Student: The target is an unannotated protein from Actinomycetes, with this sequence: MTSSDSEAGMSVTRNGTPIVLDTSALLAWLLGETGADVVREAIGPRAVVSAANWAELARKVSDKGIDWPQLRNALVALGLNVEPVTAADAETSATIGERGDGLSLGDRLCIAVGRRLNCNVLTADTAWTQLPGVVLIRRGAGRP

The starting antibody Fv is: VH: QITLKESGPTLVKPTQTLTLTCTFSGFSLATDHVGSSWIRQPPGKALEWLASINHIGLTLYNPSLKSRLTVTKDTSKNQVVLTMTNMDPVDTATYYCARTSDFYFIYWGQGTLVTVSS VL: DIQMTQSPSSLSTSVGDRVTITCRASQDVDDEVAWYQQKPGKAPKLLIYDASTLQSGVASRFSGSGSGTDFTFTISSLQPEDVATYFCQQYENSPPTFGQGTKLEIK

The predicted pose of the binder on its target:
Amino acid sequence: MTSSDSEAGMSVTRNGTPIVLDTSALLAWLLGETGADVVREAIGPRAVVSAANWAELARKVSDKGIDWPQLRNALVALGLNVEPVTAADAETSATIGERGDGLSLGDRLCIAVGRRLNCNVLTADTAWTQLPGVVLIRRGAGRP
Amino acid sequence: QITLKESGPTLVKPTQTLTLTCTFSGFSLATDHVGSSWIRQPPGKALEWLASINHIGLTLYNPSLKSRLTVTKDTSKNQVVLTMTNMDPVDTATYYCARTSDFYFIYWGQGTLVTVSS
Amino acid sequence: DIQMTQSPSSLSTSVGDRVTITCRASQDVDDEVAWYQQKPGKAPKLLIYDASTLQSGVASRFSGSGSGTDFTFTISSLQPEDVATYFCQQYENSPPTFGQGTKLEIK
Repeated sequence: MTSSDSEAGMSVTRNGTPIVLDTSALLAWLLGETGADVVREAIGPRAVVSAANWAELARKVSDKGIDWPQLRNALVALGLNVEPVTAADAETSATIGERGDGLSLGDRLCIAVGRRLNCNVLTADTAWTQLPGVVLIRRGAGRP
Repeated sequence: QITLKESGPTLVKPTQTLTLTCTFSGFSLATDHVGSSWIRQPPGKALEWLASINHIGLTLYNPSLKSRLTVTKDTSKNQVVLTMTNMDPVDTATYYCARTSDFYFIYWGQGTLVTVSS
Repeated sequence: DIQMTQSPSSLSTSVGDRVTITCRASQDVDDEVAWYQQKPGKAPKLLIYDASTLQSGVASRFSGSGSGTDFTFTISSLQPEDVATYFCQQYENSPPTFGQGTKLEIK
């Protein structure tokens, strides 16, 4: 039995809490960037992406010429769950980070969803390294 | 050691179809999450991206050439194949394959010059 | 297509000099710009990606900066082995496109 979030157990089912993937993590997997292996291990029925990050992903991949419906269907088939952003998440986002730290609204909403689900957030963005519950998919300054 | 090598004809007549193969060593198209691309460079001119294929099989083509291009992957042979139809003398160029991350090109093959002439 | 315009088209300078090459994108490409070195008869070599991140194994005298539409590539102290043509490339939008190149020579 192997799992990044496992507890001692006997089940053939995956153990552990959900994991939230931000847009940069999903792009790293899609585009073959450093850290893609880490994201590949996380993608599955327990993987979550906020609706805000989903919107960002759809736009970013369309700019690169990728057929969004095709990618969307592939991610859903792999078990990825799109999590709505709630009013509570929006309020939590206001408490995340500090002014001028480079975190966008989408970043703060992503982290807020992770807090609500009581799980880690995977990102390629090194600007997030000081925040609780955030896990980088690669060391140092790599492709965001 | 990571290497890429292009193979195929070096002389092609106008209207013929060009088929080039890129063979990868030092990593696996089946298990390493890597993309690959084809880029060409006419003598003395700028590089031009032709096509890409990523690790899950998504293909992208330069819109100006898309009706003439096909890229496929054979993971059992660790190869990527480019097909370009209806060759013309203006297509004379060095053709490179490359390992791709986010459409920039980390490792390049040595290139193969393809001359199109009657 | 996003046009990448390099300046200058050629440059001749002395060993030890600081070299600066610029690249302008016809629209905003964030930081998604790469720089390549190409020596005669050889394939391009990636030097910099994400505008300023040095590729592994590349000498520290090479650097890049910029975001949006204006990008700069610098060699802090020119070495004889740096004689080459240098290209910028954007990959923010499809198709990825290259600059026309800057030939760098030594006096």

Tutor: Every structure and binding outcome here comes from computation, not from experiment.

Student: Numbering sequentially along each chain, with H: for heavy, L: for light and no prefix for the target, what do L:D50Q and L:S94Q do together?

Tutor: Predicted binding is far weaker. In the starting design, L:D50 in CDR-L2 forms a salt bridge with R143, while L:S94 in CDR-L3 rests against K64 and shares a backbone hydrogen bond with D63. Glutamine removes a charge at one site and may crowd the other, but the candidate cannot be placed reliably, and neither mutation can be blamed alone. The start remains our template, the best design so far.

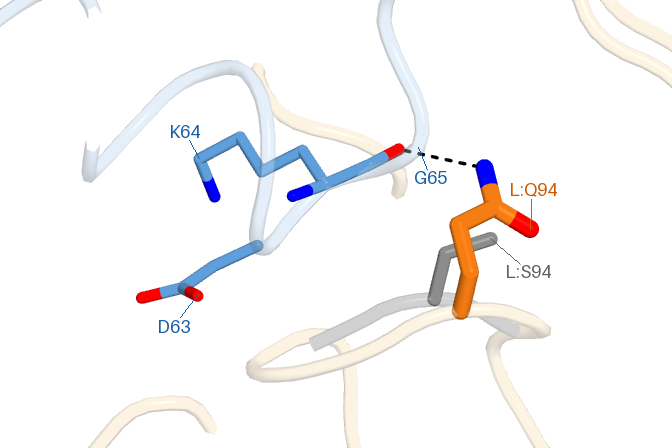
L:S94Q is shown near D63, K64 and G65, with the old side chain gray, the new one orange and target residues blue. Dashes in these pictures mark polar contacts in a single prediction; the text follows the consensus of the predictions, so the two can differ.

Student: What about H:H55V in CDR-H2?

Tutor: It ranks about the same, so the template stays. Histidine lies against W29 and hydrogen-bonds to its backbone, whereas valine touches L30. Elsewhere, R143 swaps a salt bridge with H:D102 for one with L:D31. These gains and losses may cancel.

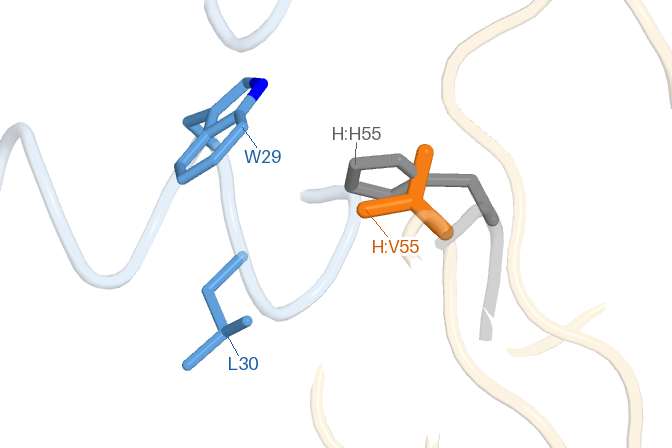
H:H55V is shown with target residues W29 and L30.

Student: How does H:F103W in CDR-H3 fare?

Tutor: Predicted affinity falls sharply, and phenylalanine is kept. Its ring sits against K64, and the larger tryptophan may not fit there. That is only an inference, since no dependable bound structure emerges for this candidate.

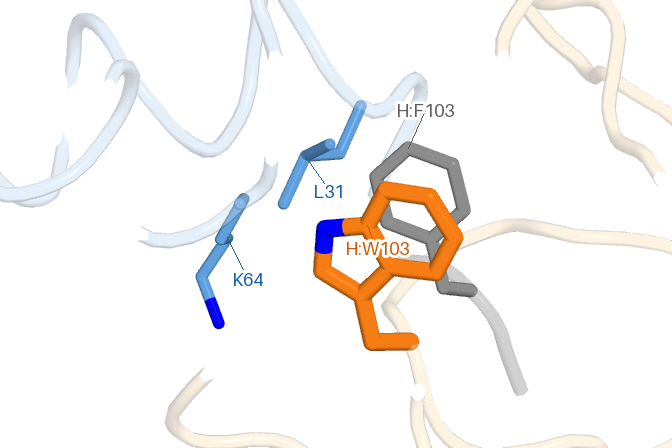
H:F103W appears beside target residues L31 and K64.

Student: And shortening an acid in CDR-L3, with L:E92D?

Tutor: The modelled interaction is essentially unchanged, so glutamate stays. It sits near D63, which is also negative, while aspartate only grazes D63 and K64. Shortening may ease repulsion, but it adds no substantial contact.

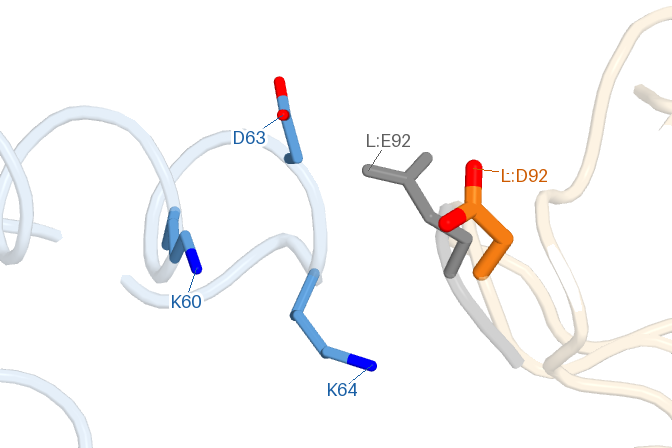
L:E92D is drawn with target residues K60, D63 and K64.

Student: What happens with H:D102N in CDR-H3?

Tutor: Predicted binding is stronger, and this becomes the template. Aspartate contacts L31, including through a backbone hydrogen bond, and forms salt bridges with K64 and R143, but it lies close to the negative E33. Neutral asparagine still touches L31 and hydrogen-bonds to K64. Relief from repulsion plausibly outweighs the lost bonds.

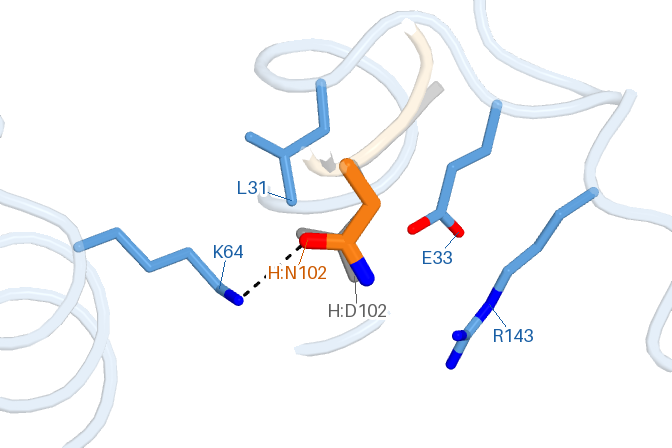
H:D102N is shown among target residues L31, E33, K64 and R143.

Student: What does H:G57R in CDR-H2 do?

Tutor: Predicted affinity holds level, and glycine is retained. Neither residue makes lasting contact with the target, so the added charge apparently finds no partner.

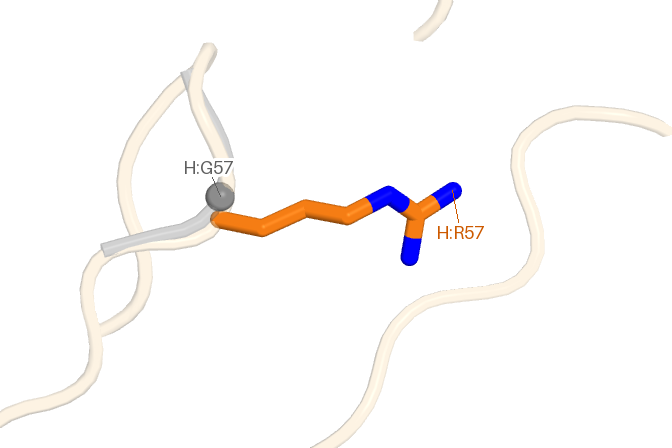
H:G57R is shown with no target residue near enough to draw.

Student: How about H:H33D in CDR-H1?

Tutor: This candidate ranks alongside the template and is not adopted. Histidine lies against A36, D37 and R40 on a target helix. Aspartate keeps A36 and R40 and adds a salt bridge to the latter, but loses D37. That loss, or the cost of stripping water from a charge, may offset the bridge.

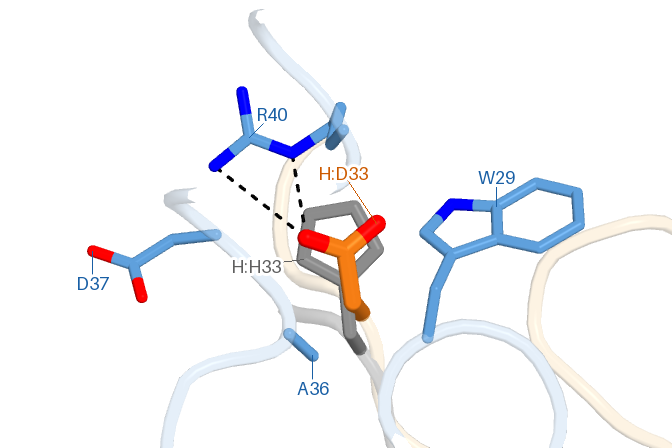
H:H33D appears with target residues W29, A36, D37 and R40.

Student: What comes of L:N93Y in CDR-L3?

Tutor: The candidate is predicted to bind more tightly, so tyrosine joins the template. Asparagine hardly reaches D63, whereas tyrosine settles against it. The broad ring probably supplies contact surface that the small amide lacks.

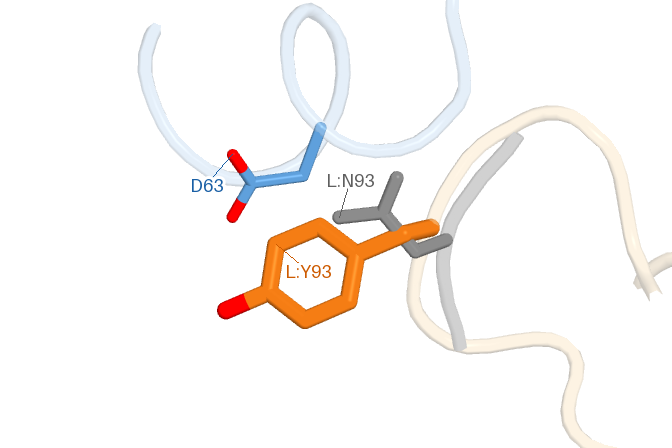
L:N93Y is shown beside target residue D63.

Student: And H:L58V in CDR-H2?

Tutor: Predicted affinity falls, so leucine stays. It reaches Q70 on a target helix, while valine, one carbon shorter, has no consistent contact. This position seems to need the reach.

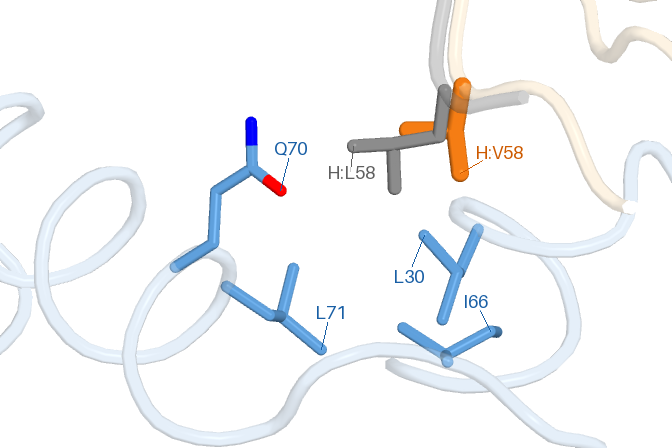
H:L58V is drawn with target residues L30, I66, Q70 and L71.

Student: What about the same substitution nearby, H:L60V?

Tutor: The modelled interaction gets stronger, and the mutation is carried forward. Both residues sit against the target loop at G65 and I66, so their own contacts do not explain the gain. However, H:F103 now touches I66 too, suggesting that the smaller valine lets its surroundings fit more closely.

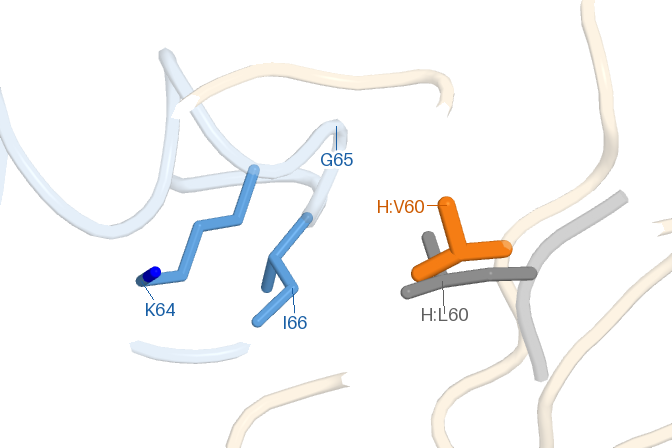
H:L60V is shown with target residues K64, G65 and I66.

Student: Back in CDR-H3, how does H:N102I do?

Tutor: It ranks lower, and asparagine remains. Isoleucine preserves the L31 contact, but its side chain cannot hydrogen-bond to K64, and H:F103 loses I66. New contacts appear, from H:H33 to D37, H:I106 to P144 and L:Y49 to R143, without making up the difference. A polar group seems useful among the charged neighbours of H:102.

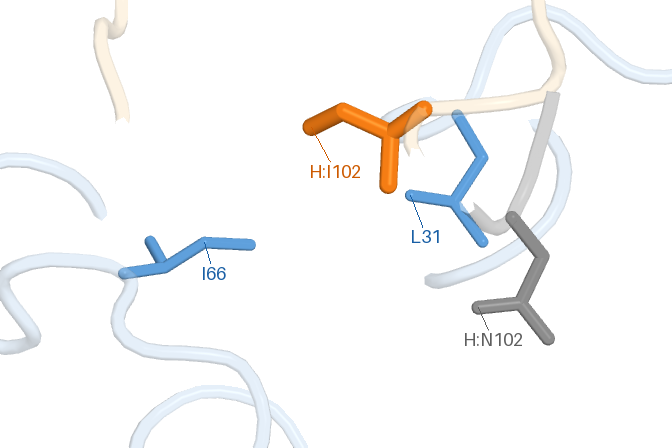
H:N102I is shown near target residues L31 and I66, with the old binder overlaid on the new pose.

Student: What is the effect of L:Y93H?

Tutor: Predicted binding is much the same, so the template keeps tyrosine. Histidine also rests against D63, which suggests that either ring can provide this contact.

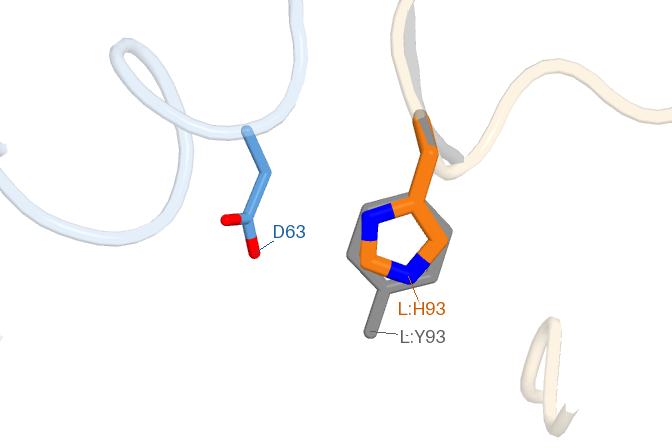
L:Y93H appears next to target residue D63.

Student: And H:N102S?

Tutor: There is no real change in predicted affinity, and asparagine stays. Serine gives up the L31 contact and the K64 hydrogen bond but bonds to E33. Meanwhile, H:H33 gains a hydrogen bond to D37 and H:I106 meets P144. Those two contacts also arise with isoleucine, so serine's small, neutral, polar side chain is the likelier reason it holds level.

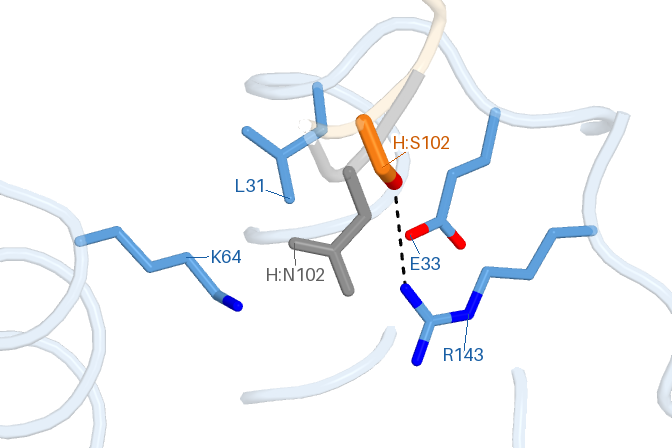
H:N102S is drawn among target residues L31, E33, K64 and R143.

Student: What about pairing H:R99K with H:N102F in CDR-H3?

Tutor: This candidate is predicted to bind more weakly, and neither mutation is kept. Arginine hydrogen-bonds to the backbone of G32, while lysine finds no stable partner. Phenylalanine touches L31 and I66 but forfeits the bond to K64. Elsewhere, H:L58 meets I66, H:I106 meets P144 and L:D50 forms a salt bridge with R143. The lost hydrogen bonds may matter more, though the two mutations' effects cannot be separated.

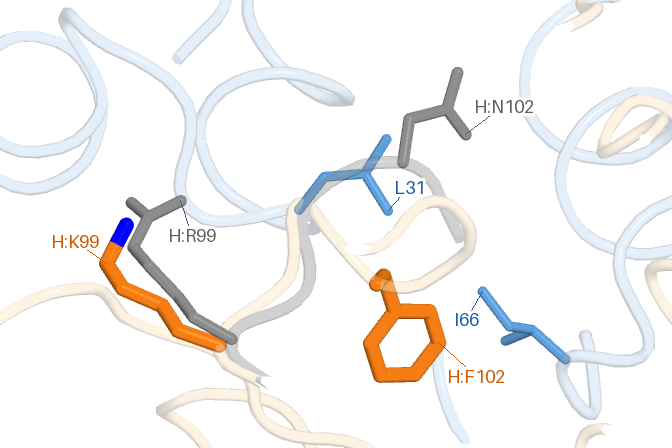
H:N102F and H:R99K are shown with target residues L31 and I66, with the old binder overlaid on the new pose.

Student: How do H:H33I and H:G35N in CDR-H1 fare together?

Tutor: Predicted affinity rises, and both enter the template. Isoleucine covers A36, D37 and R40, as histidine does. Glycine has no persistent contact, but asparagine hydrogen-bonds to the backbones of L30 and L31. In addition, the H:T31 backbone bonds to R40, and H:N102 gains a backbone bond with L31 and contact with E33, while H:F103 loses I66. The bonds from H:N35 are a plausible cause, but no candidate isolates either mutation.

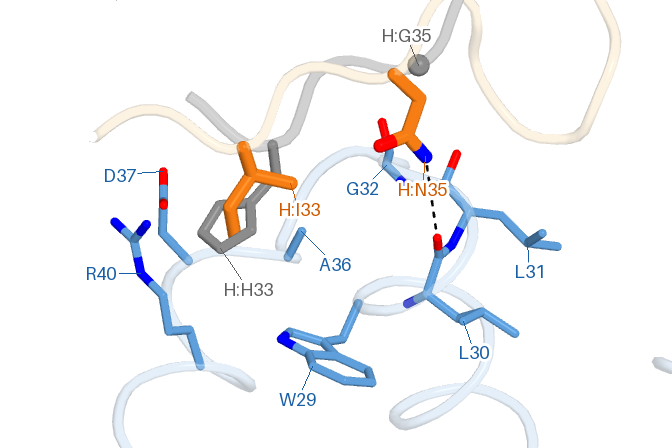
H:H33I and H:G35N appear with target residues W29, L30, L31, G32, A36, D37 and R40.

Student: Which design ranks highest overall?

Tutor: The one carrying H:H33I, H:G35N, H:L60V, H:D102N and L:N93Y. Its predicted binding is far stronger than the start's, and its interface is modelled with confidence. Its sequence is: VH: QITLKESGPTLVKPTQTLTLTCTFSGFSLATDIVNSSWIRQPPGKALEWLASINHIGLTVYNPSLKSRLTVTKDTSKNQVVLTMTNMDPVDTATYYCARTSNFYFIYWGQGTLVTVSS VL: DIQMTQSPSSLSTSVGDRVTITCRASQDVDDEVAWYQQKPGKAPKLLIYDASTLQSGVASRFSGSGSGTDFTFTISSLQPEDVATYFCQQYEYSPPTFGQGTKLEIK

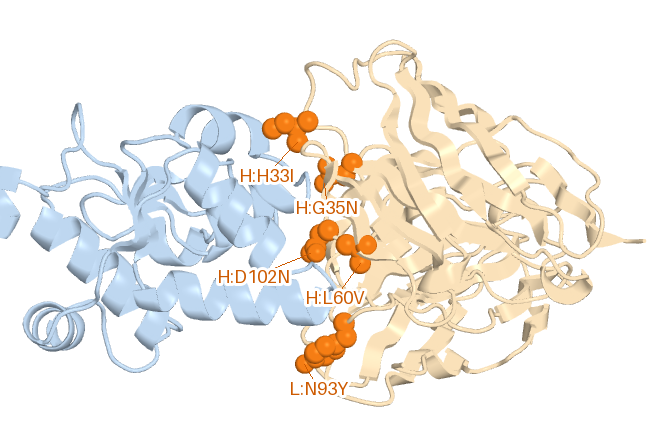
The whole final complex is shown with the target pale blue, the binder pale orange and side chains that differ from the start as orange spheres.

Student: So what does this target want from a binder?

Tutor: The predictions favor hydrogen bonds to the target backbone from W29 to L31, supplied by H:N35, H:N54, H:H55 and H:N102, although valine is tolerated at H:55. At H:102, beside both E33 and K64, they favor a small, neutral, polar residue such as asparagine or serine.

Around these bonds, they favor nonpolar side chains of suitable size: H:I33 on the helix bearing R40, H:I56 on W29, the longer leucine at H:58, now against I66 and L71, the shorter valine at H:60, and phenylalanine at H:103.

On the light chain, a ring at L:93 suits D63, L:Y91 and L:S94 make backbone hydrogen bonds to K64 and D63, and the acids L:E32 and L:E92 pair with the patch formed by K60 and K64.

The predictions argue against tryptophan at H:103, valine at H:58, and aspartate or isoleucine at H:102. They also disfavor the pairs L:D50Q with L:S94Q, and H:R99K with H:N102F.